A methionine on a helix of the target lies within a binding site that has charged and hydrophobic side chains around it. The target is the HTH-type transcriptional regulator PuuR from Desulfosporinus, and the binder is a nanobody (VHH).

Target sequence: MWKNSFGDVMGANRIKQIRKKQKVTQKELSEMSGIAQSELSLIENNKKTCNVETAKKIAKALGFSVEHVWPD

Starting nanobody: EVQLVESGGGLVQPGGSLRLSCAASDYLSSFYWIGWYRQAPGKGREFVAAIFWDGSTHYADSVKGRFTISRDNSKNTVYLQMNSLRAEDTAVYYCAALPLSNPYDIYWGQGTQVTVSS

All structures were computed, and each change in binding reflects how a structure prediction model rated that mutant's interface, with nothing measured. Residues are numbered sequentially along each chain, without an antibody numbering scheme.

The starting design, which served as the first running best, placed W33, F47 and H58 against that methionine, the target's M32. Its CDR2 faced target K60, its CDR3 reached target F64, and its framework residues Y37 and R45 met target E28.

## H58N and L98T

Binder H58 lay against target M32 and hydrogen-bonded to its backbone, while L98 in CDR3 only grazed the target. Replacing both was predicted to weaken binding. N58 kept the histidine's contacts and T98 made no lasting ones, so the contacts left the loss largely unexplained.

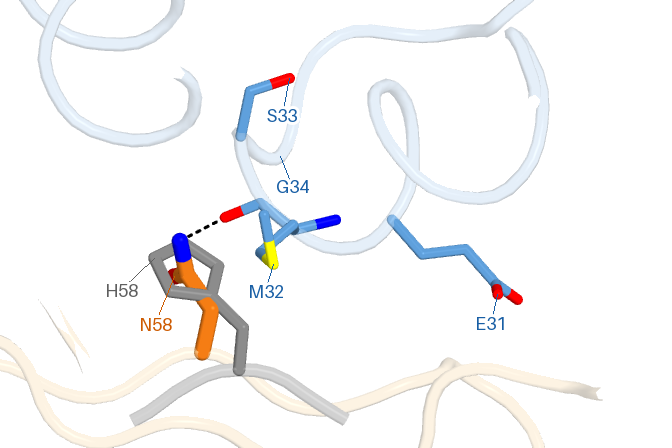
H58N beside target E31, M32 and S33, with the old side chain gray, the new one orange and target residues blue. The close-ups each come from a single predicted structure, whose polar contacts are dashed; a bond that most other predictions lack is treated as absent in the text.

## P103F and Y104K

In CDR3, P103 touched target F64 and made a backbone hydrogen bond to target Q22, while Y104 rested on target I18, K21 and F64. The double mutant was expected to be a far weaker binder, and it could not be placed reliably. A lysine may suit neither the hydrophobic patch nor the charge of target K21, though either replacement could have been responsible.

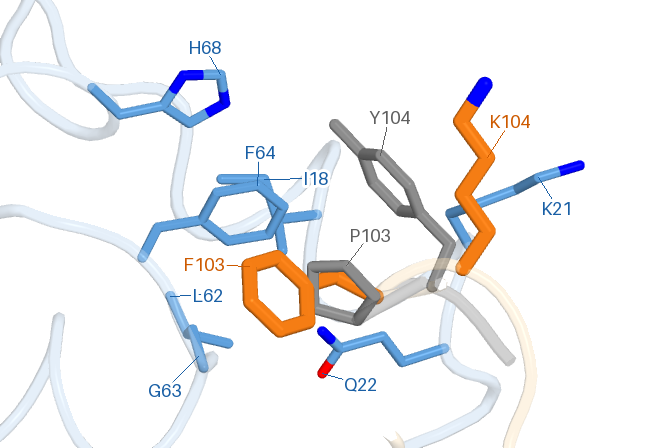
P103F and Y104K with target I18, K21, Q22 and F64.

## Y104N

This time binder Y104, which covered target I18, K21 and F64, alone became asparagine. The replacement was predicted to be severely damaging. No dependable binding geometry emerged, probably because a short polar amide cannot cover the nonpolar surface that a ring does.

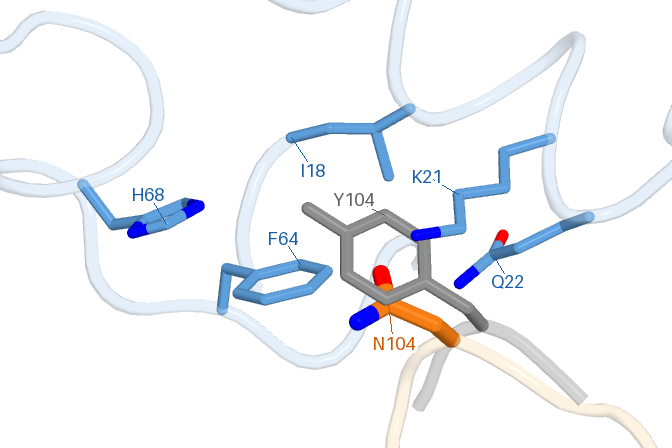
Y104N near target I18, K21 and F64.

## Y104W

Tryptophan put a larger ring where binder Y104 met target I18, K21 and F64. This was predicted to weaken binding. W104 still reached those residues, and binder I106 gained contact with target Q22, so no lost contact accounted for the result. The bulkier ring may have fitted less comfortably.

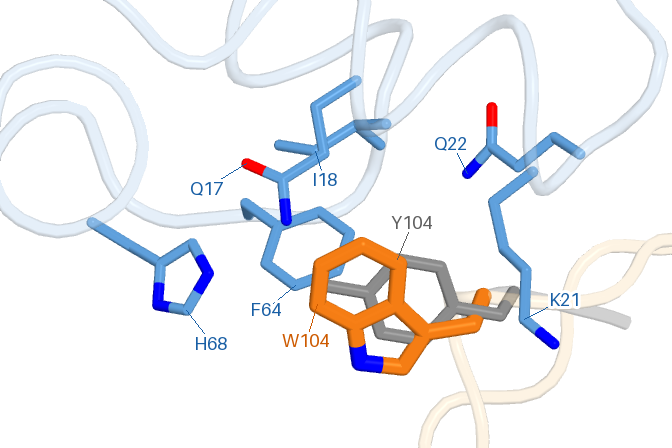
Y104W with target I18, K21, Q22 and F64.

## F52T

F52 in CDR2, which leaned on target K60 and A61, became threonine. A much weaker binder was expected, and its position on the target was uncertain. Threonine probably lacked the reach and flat face needed to cover the lysine's hydrocarbon stem and the adjacent alanine.

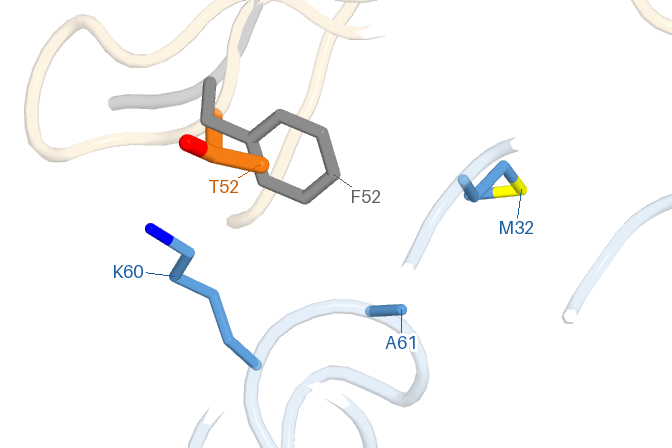
F52T beside target M32, K60 and A61.

## L98V

Binder L98, only lightly in touch with target Q22, A61, L62 and G63, was shortened to valine. The prediction was a sharp weakening of binding, with no trustworthy arrangement of the complex. Such faint contacts did not explain this; leucine may instead help hold CDR3 in shape.

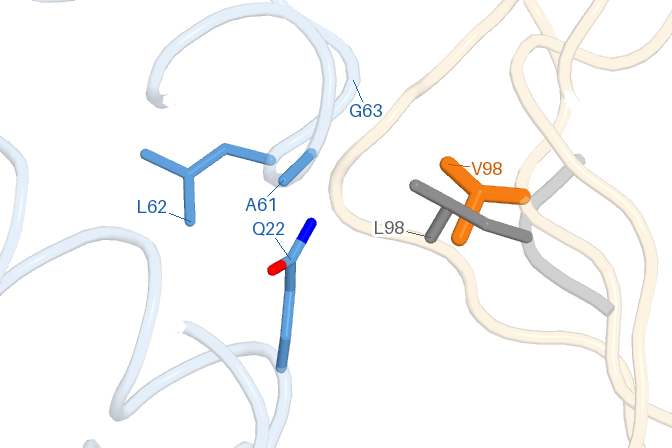
L98V near target Q22, A61, L62 and G63.

## F52A and Y104F

This mutant removed the ring of binder F52 from target K60 and A61, and the hydroxyl from binder Y104 at target I18, K21 and F64. Together the replacements were predicted to be highly damaging, and the nanobody found no convincing placement. Losing the F52 ring was a plausible cause, given F52T, but Y104F was never tried alone.

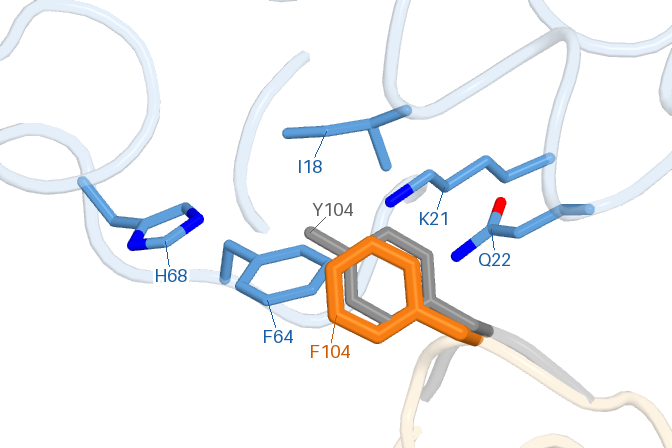
Y104F with target I18, K21 and F64.

## F52M and D54E

In CDR2, F52 contacted target K60 and A61, and D54 formed a salt bridge with that lysine. Replacing the pair was predicted to weaken binding greatly. E54 kept the salt bridge and M52 still touched the lysine, but M52 missed target A61 and binder S56 lost its hydrogen bond to target K60. More flexible side chains may have loosened the fit.

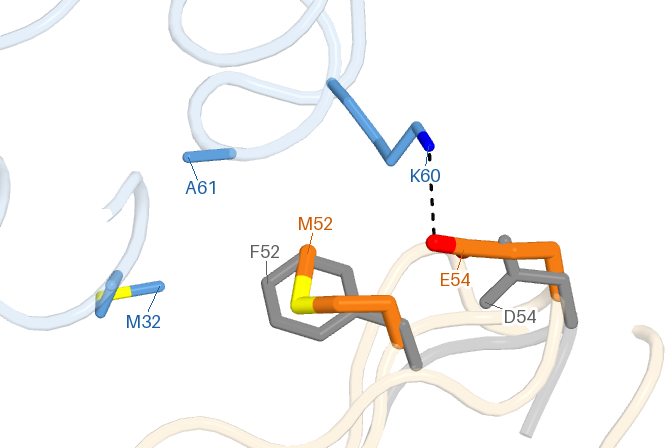
F52M and D54E beside target M32, K60 and A61.

## L98Y

Binder L98, which skimmed target Q22 and A61 through G63, was enlarged to tyrosine. The mutant was expected to be a far weaker binder and yielded no reliable complex. Taken with L98V, this suggested a space suited to leucine's particular size and shape.

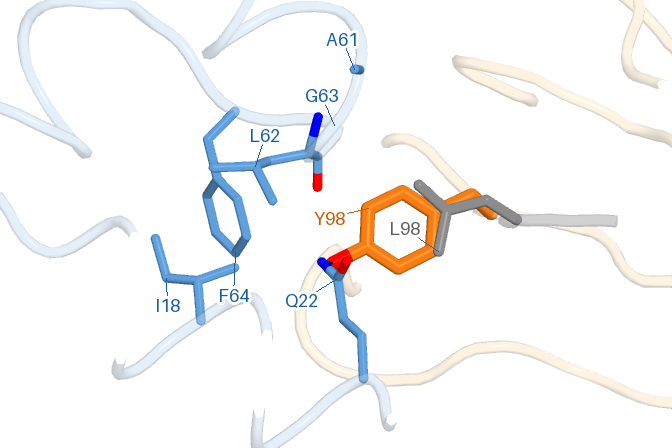
L98Y with target I18, Q22, L62 and F64.

## F52K

Lysine replaced binder F52 against target K60 and A61. This was predicted to be very damaging, and the binding geometry was left uncertain. Beyond removing the ring, it probably brought two positive charges together. The starting design was still the running best.

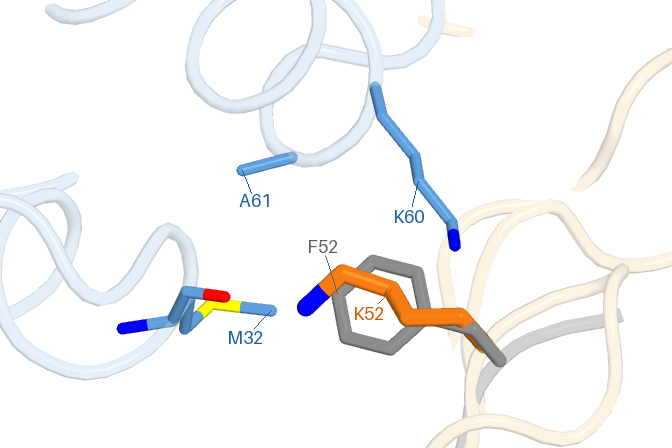
F52K, laid onto the earlier design's pose, near target M32, K60 and A61.

## P103H and D105K

Binder P103 touched target F64 and hydrogen-bonded through its backbone to target Q22, whereas D105, also in CDR3, had no lasting target partner. Replacing both was predicted to be advantageous, and this mutant became the running best.

H103 kept the proline's contacts and added a hydrogen bond to the backbone of target G63. Binder F47 and H58 gained hydrogen bonds with target E31, while binder F52 lost contact with target A61. Histidine's polar ring may have helped, but its effect could not be separated from the charge reversal at binder position 105.

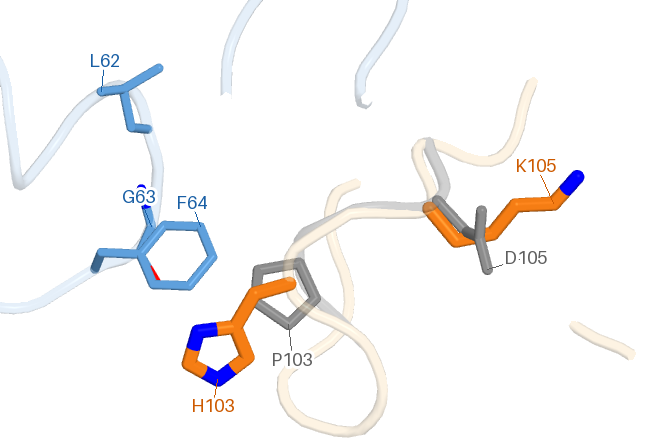
P103H and D105K with target L62, G63 and F64.

## Y104N alongside H103 and K105

Binder Y104, still resting on target I18, K21 and F64, again became asparagine. Compared with the new running best, a weaker binder was expected. N104 reached only target K21, supporting the idea that the ring was needed to span the hydrophobic patch.

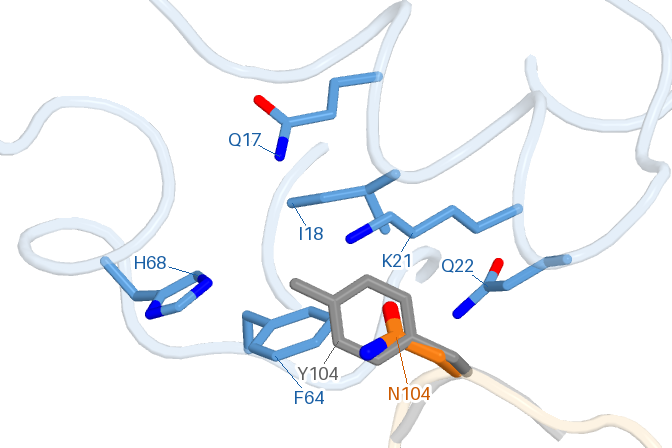
Y104N beside target Q17, I18, K21 and F64.

## S56T and I106S

S56 in CDR2 hydrogen-bonded to target K60, and I106 in CDR3 now lay against target Q22. The two replacements were predicted to be damaging. T56 kept its bond, but S106 made no lasting contact.

Binder W33 lost its hydrogen bond to target A61, as did binder F47 and H58 with target E31, and binder D61 came near that like-charged glutamate. These changes may have outweighed the new packing of binder F47 on target E28 and binder F52 on target A61.

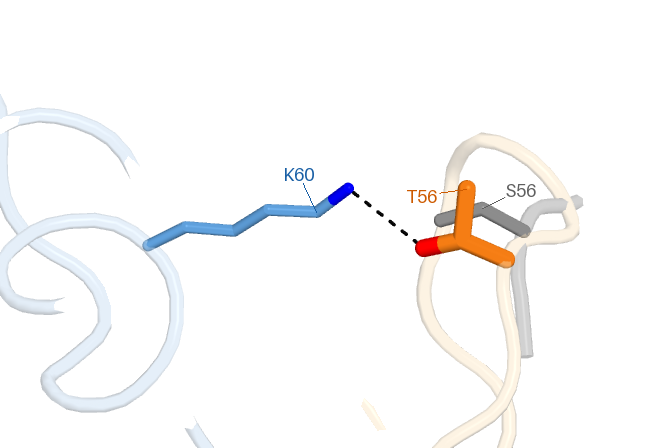
S56T next to target K60.

## Y32Q

Y32 in CDR1, which by now simply rested against target G63, became glutamine. This was predicted to strengthen binding and was carried forward into the running best. Q32 retained that contact and added a hydrogen bond to the backbone of target K60. Binder F52 regained target A61, although the hydrogen bonds from binder F47 and H58 to target E31 disappeared. The flexible amide probably suited the exposed backbone better than tyrosine did.

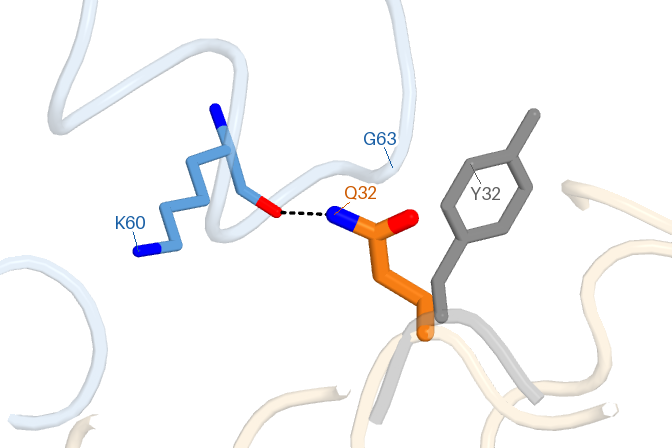
Y32Q with target K60 and G63.

## H58K and L100R

Binder H58 lay on target M32 and S33, while L100 in CDR3 had no persistent target contact. With both replaced, the mutant was expected to be a stronger binder, and it became the running best.

K58 only brushed the target and R100 made no lasting contact. Elsewhere, binder A50 met target M32. Binder N102 took over from H103 at target G63 and F64, making a backbone-to-backbone hydrogen bond with the glycine and lying against the phenylalanine. The benefit may therefore have come from a resettling of the loops, and neither replacement could be credited alone.

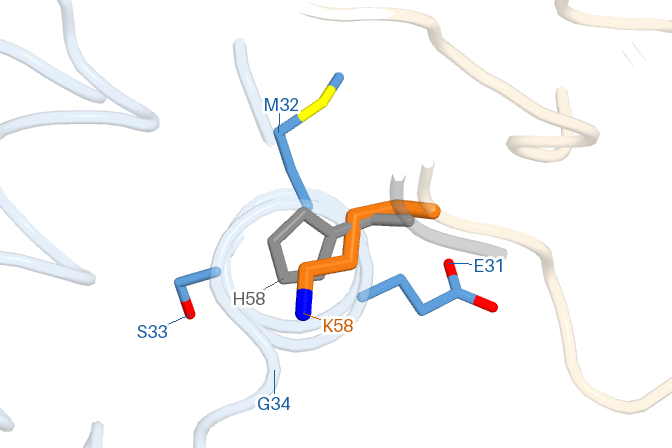
H58K near target E31, M32, S33 and G34.

## W33M and F52L

W33 in CDR1 touched target M32 and hydrogen-bonded to the backbone of target A61, while binder F52 now spanned target M32, K60 and A61. Exchanging both rings for nonaromatic side chains was predicted to weaken binding drastically. No credible placement remained, suggesting that hydrophobicity alone was not enough at one or both positions.

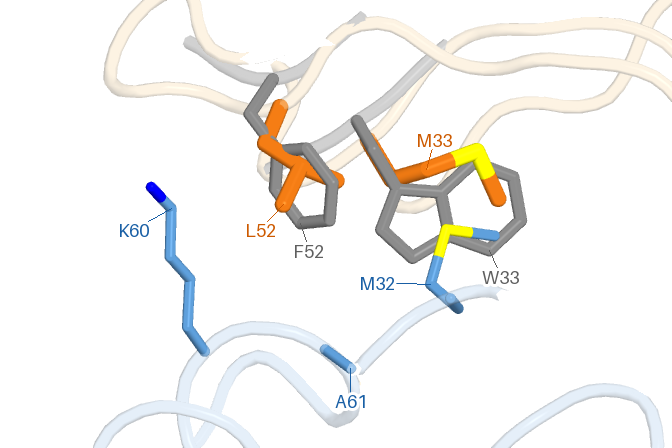
W33M and F52L, laid onto the earlier design's pose, with target M32, K60 and A61.

## F52M

Methionine replaced binder F52, the ring against target M32, K60 and A61, this time with no accompanying change. The mutant was expected to be a much weaker binder than the running best. M52 touched only target K60, so a slender chain apparently could not bridge the surface that the ring had covered.

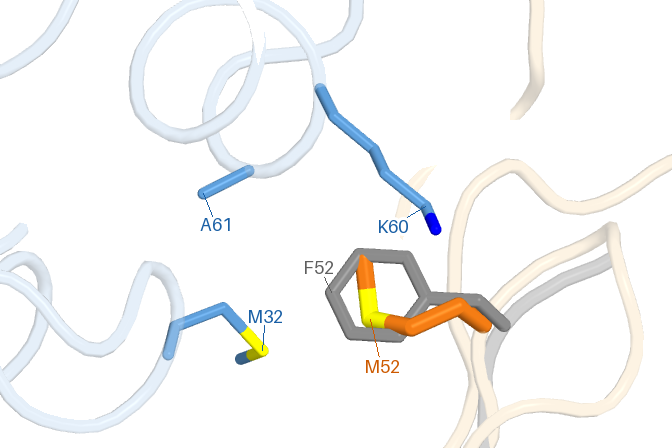
F52M beside target M32, K60 and A61.

## The final design and what the target favors

The best design overall carried Y32Q, H58K, L100R, P103H and D105K. It was expected to be a far stronger binder than the start, and its interface was predicted with confidence.

Final nanobody: EVQLVESGGGLVQPGGSLRLSCAASDYLSSFQWIGWYRQAPGKGREFVAAIFWDGSTKYADSVKGRFTISRDNSKNTVYLQMNSLRAEDTAVYYCAALPRSNHYKIYWGQGTQVTVSS

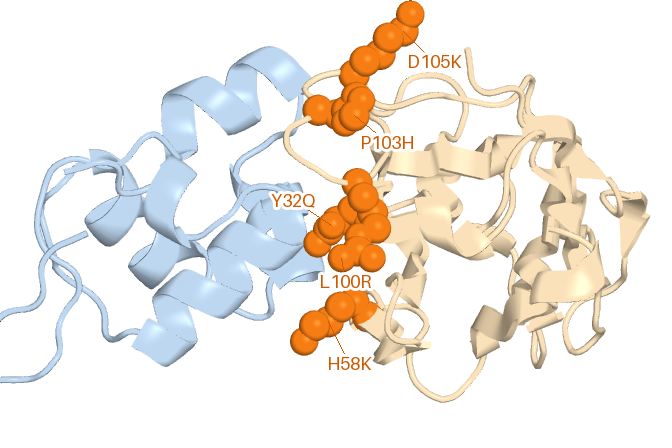
The final complex, with the target pale blue, the binder pale orange and side chains that differ from the start as orange spheres.

The predictions favored two aromatic anchors on the binder: phenylalanine at 52 across target M32, K60 and A61, and tyrosine at 104 on target I18, K21 and F64. They also favored leucine at binder position 98, despite its faint contacts, and glutamine at 32, within hydrogen-bonding reach of the target backbone. H103 with K105, and K58 with R100, were supported only as pairs.

Other binder contacts were present in both the starting and final designs but were not tested singly. W33 and F47 covered target M32, D54 and S56 gave target K60 a negative charge and a hydroxyl, and Y37 and R45 gave target E28 a ring and a positive charge.

The predictions argued against small, flexible or charged side chains at binder position 52, against a short polar residue or a bulkier ring at 104, and against either shrinking or enlarging L98.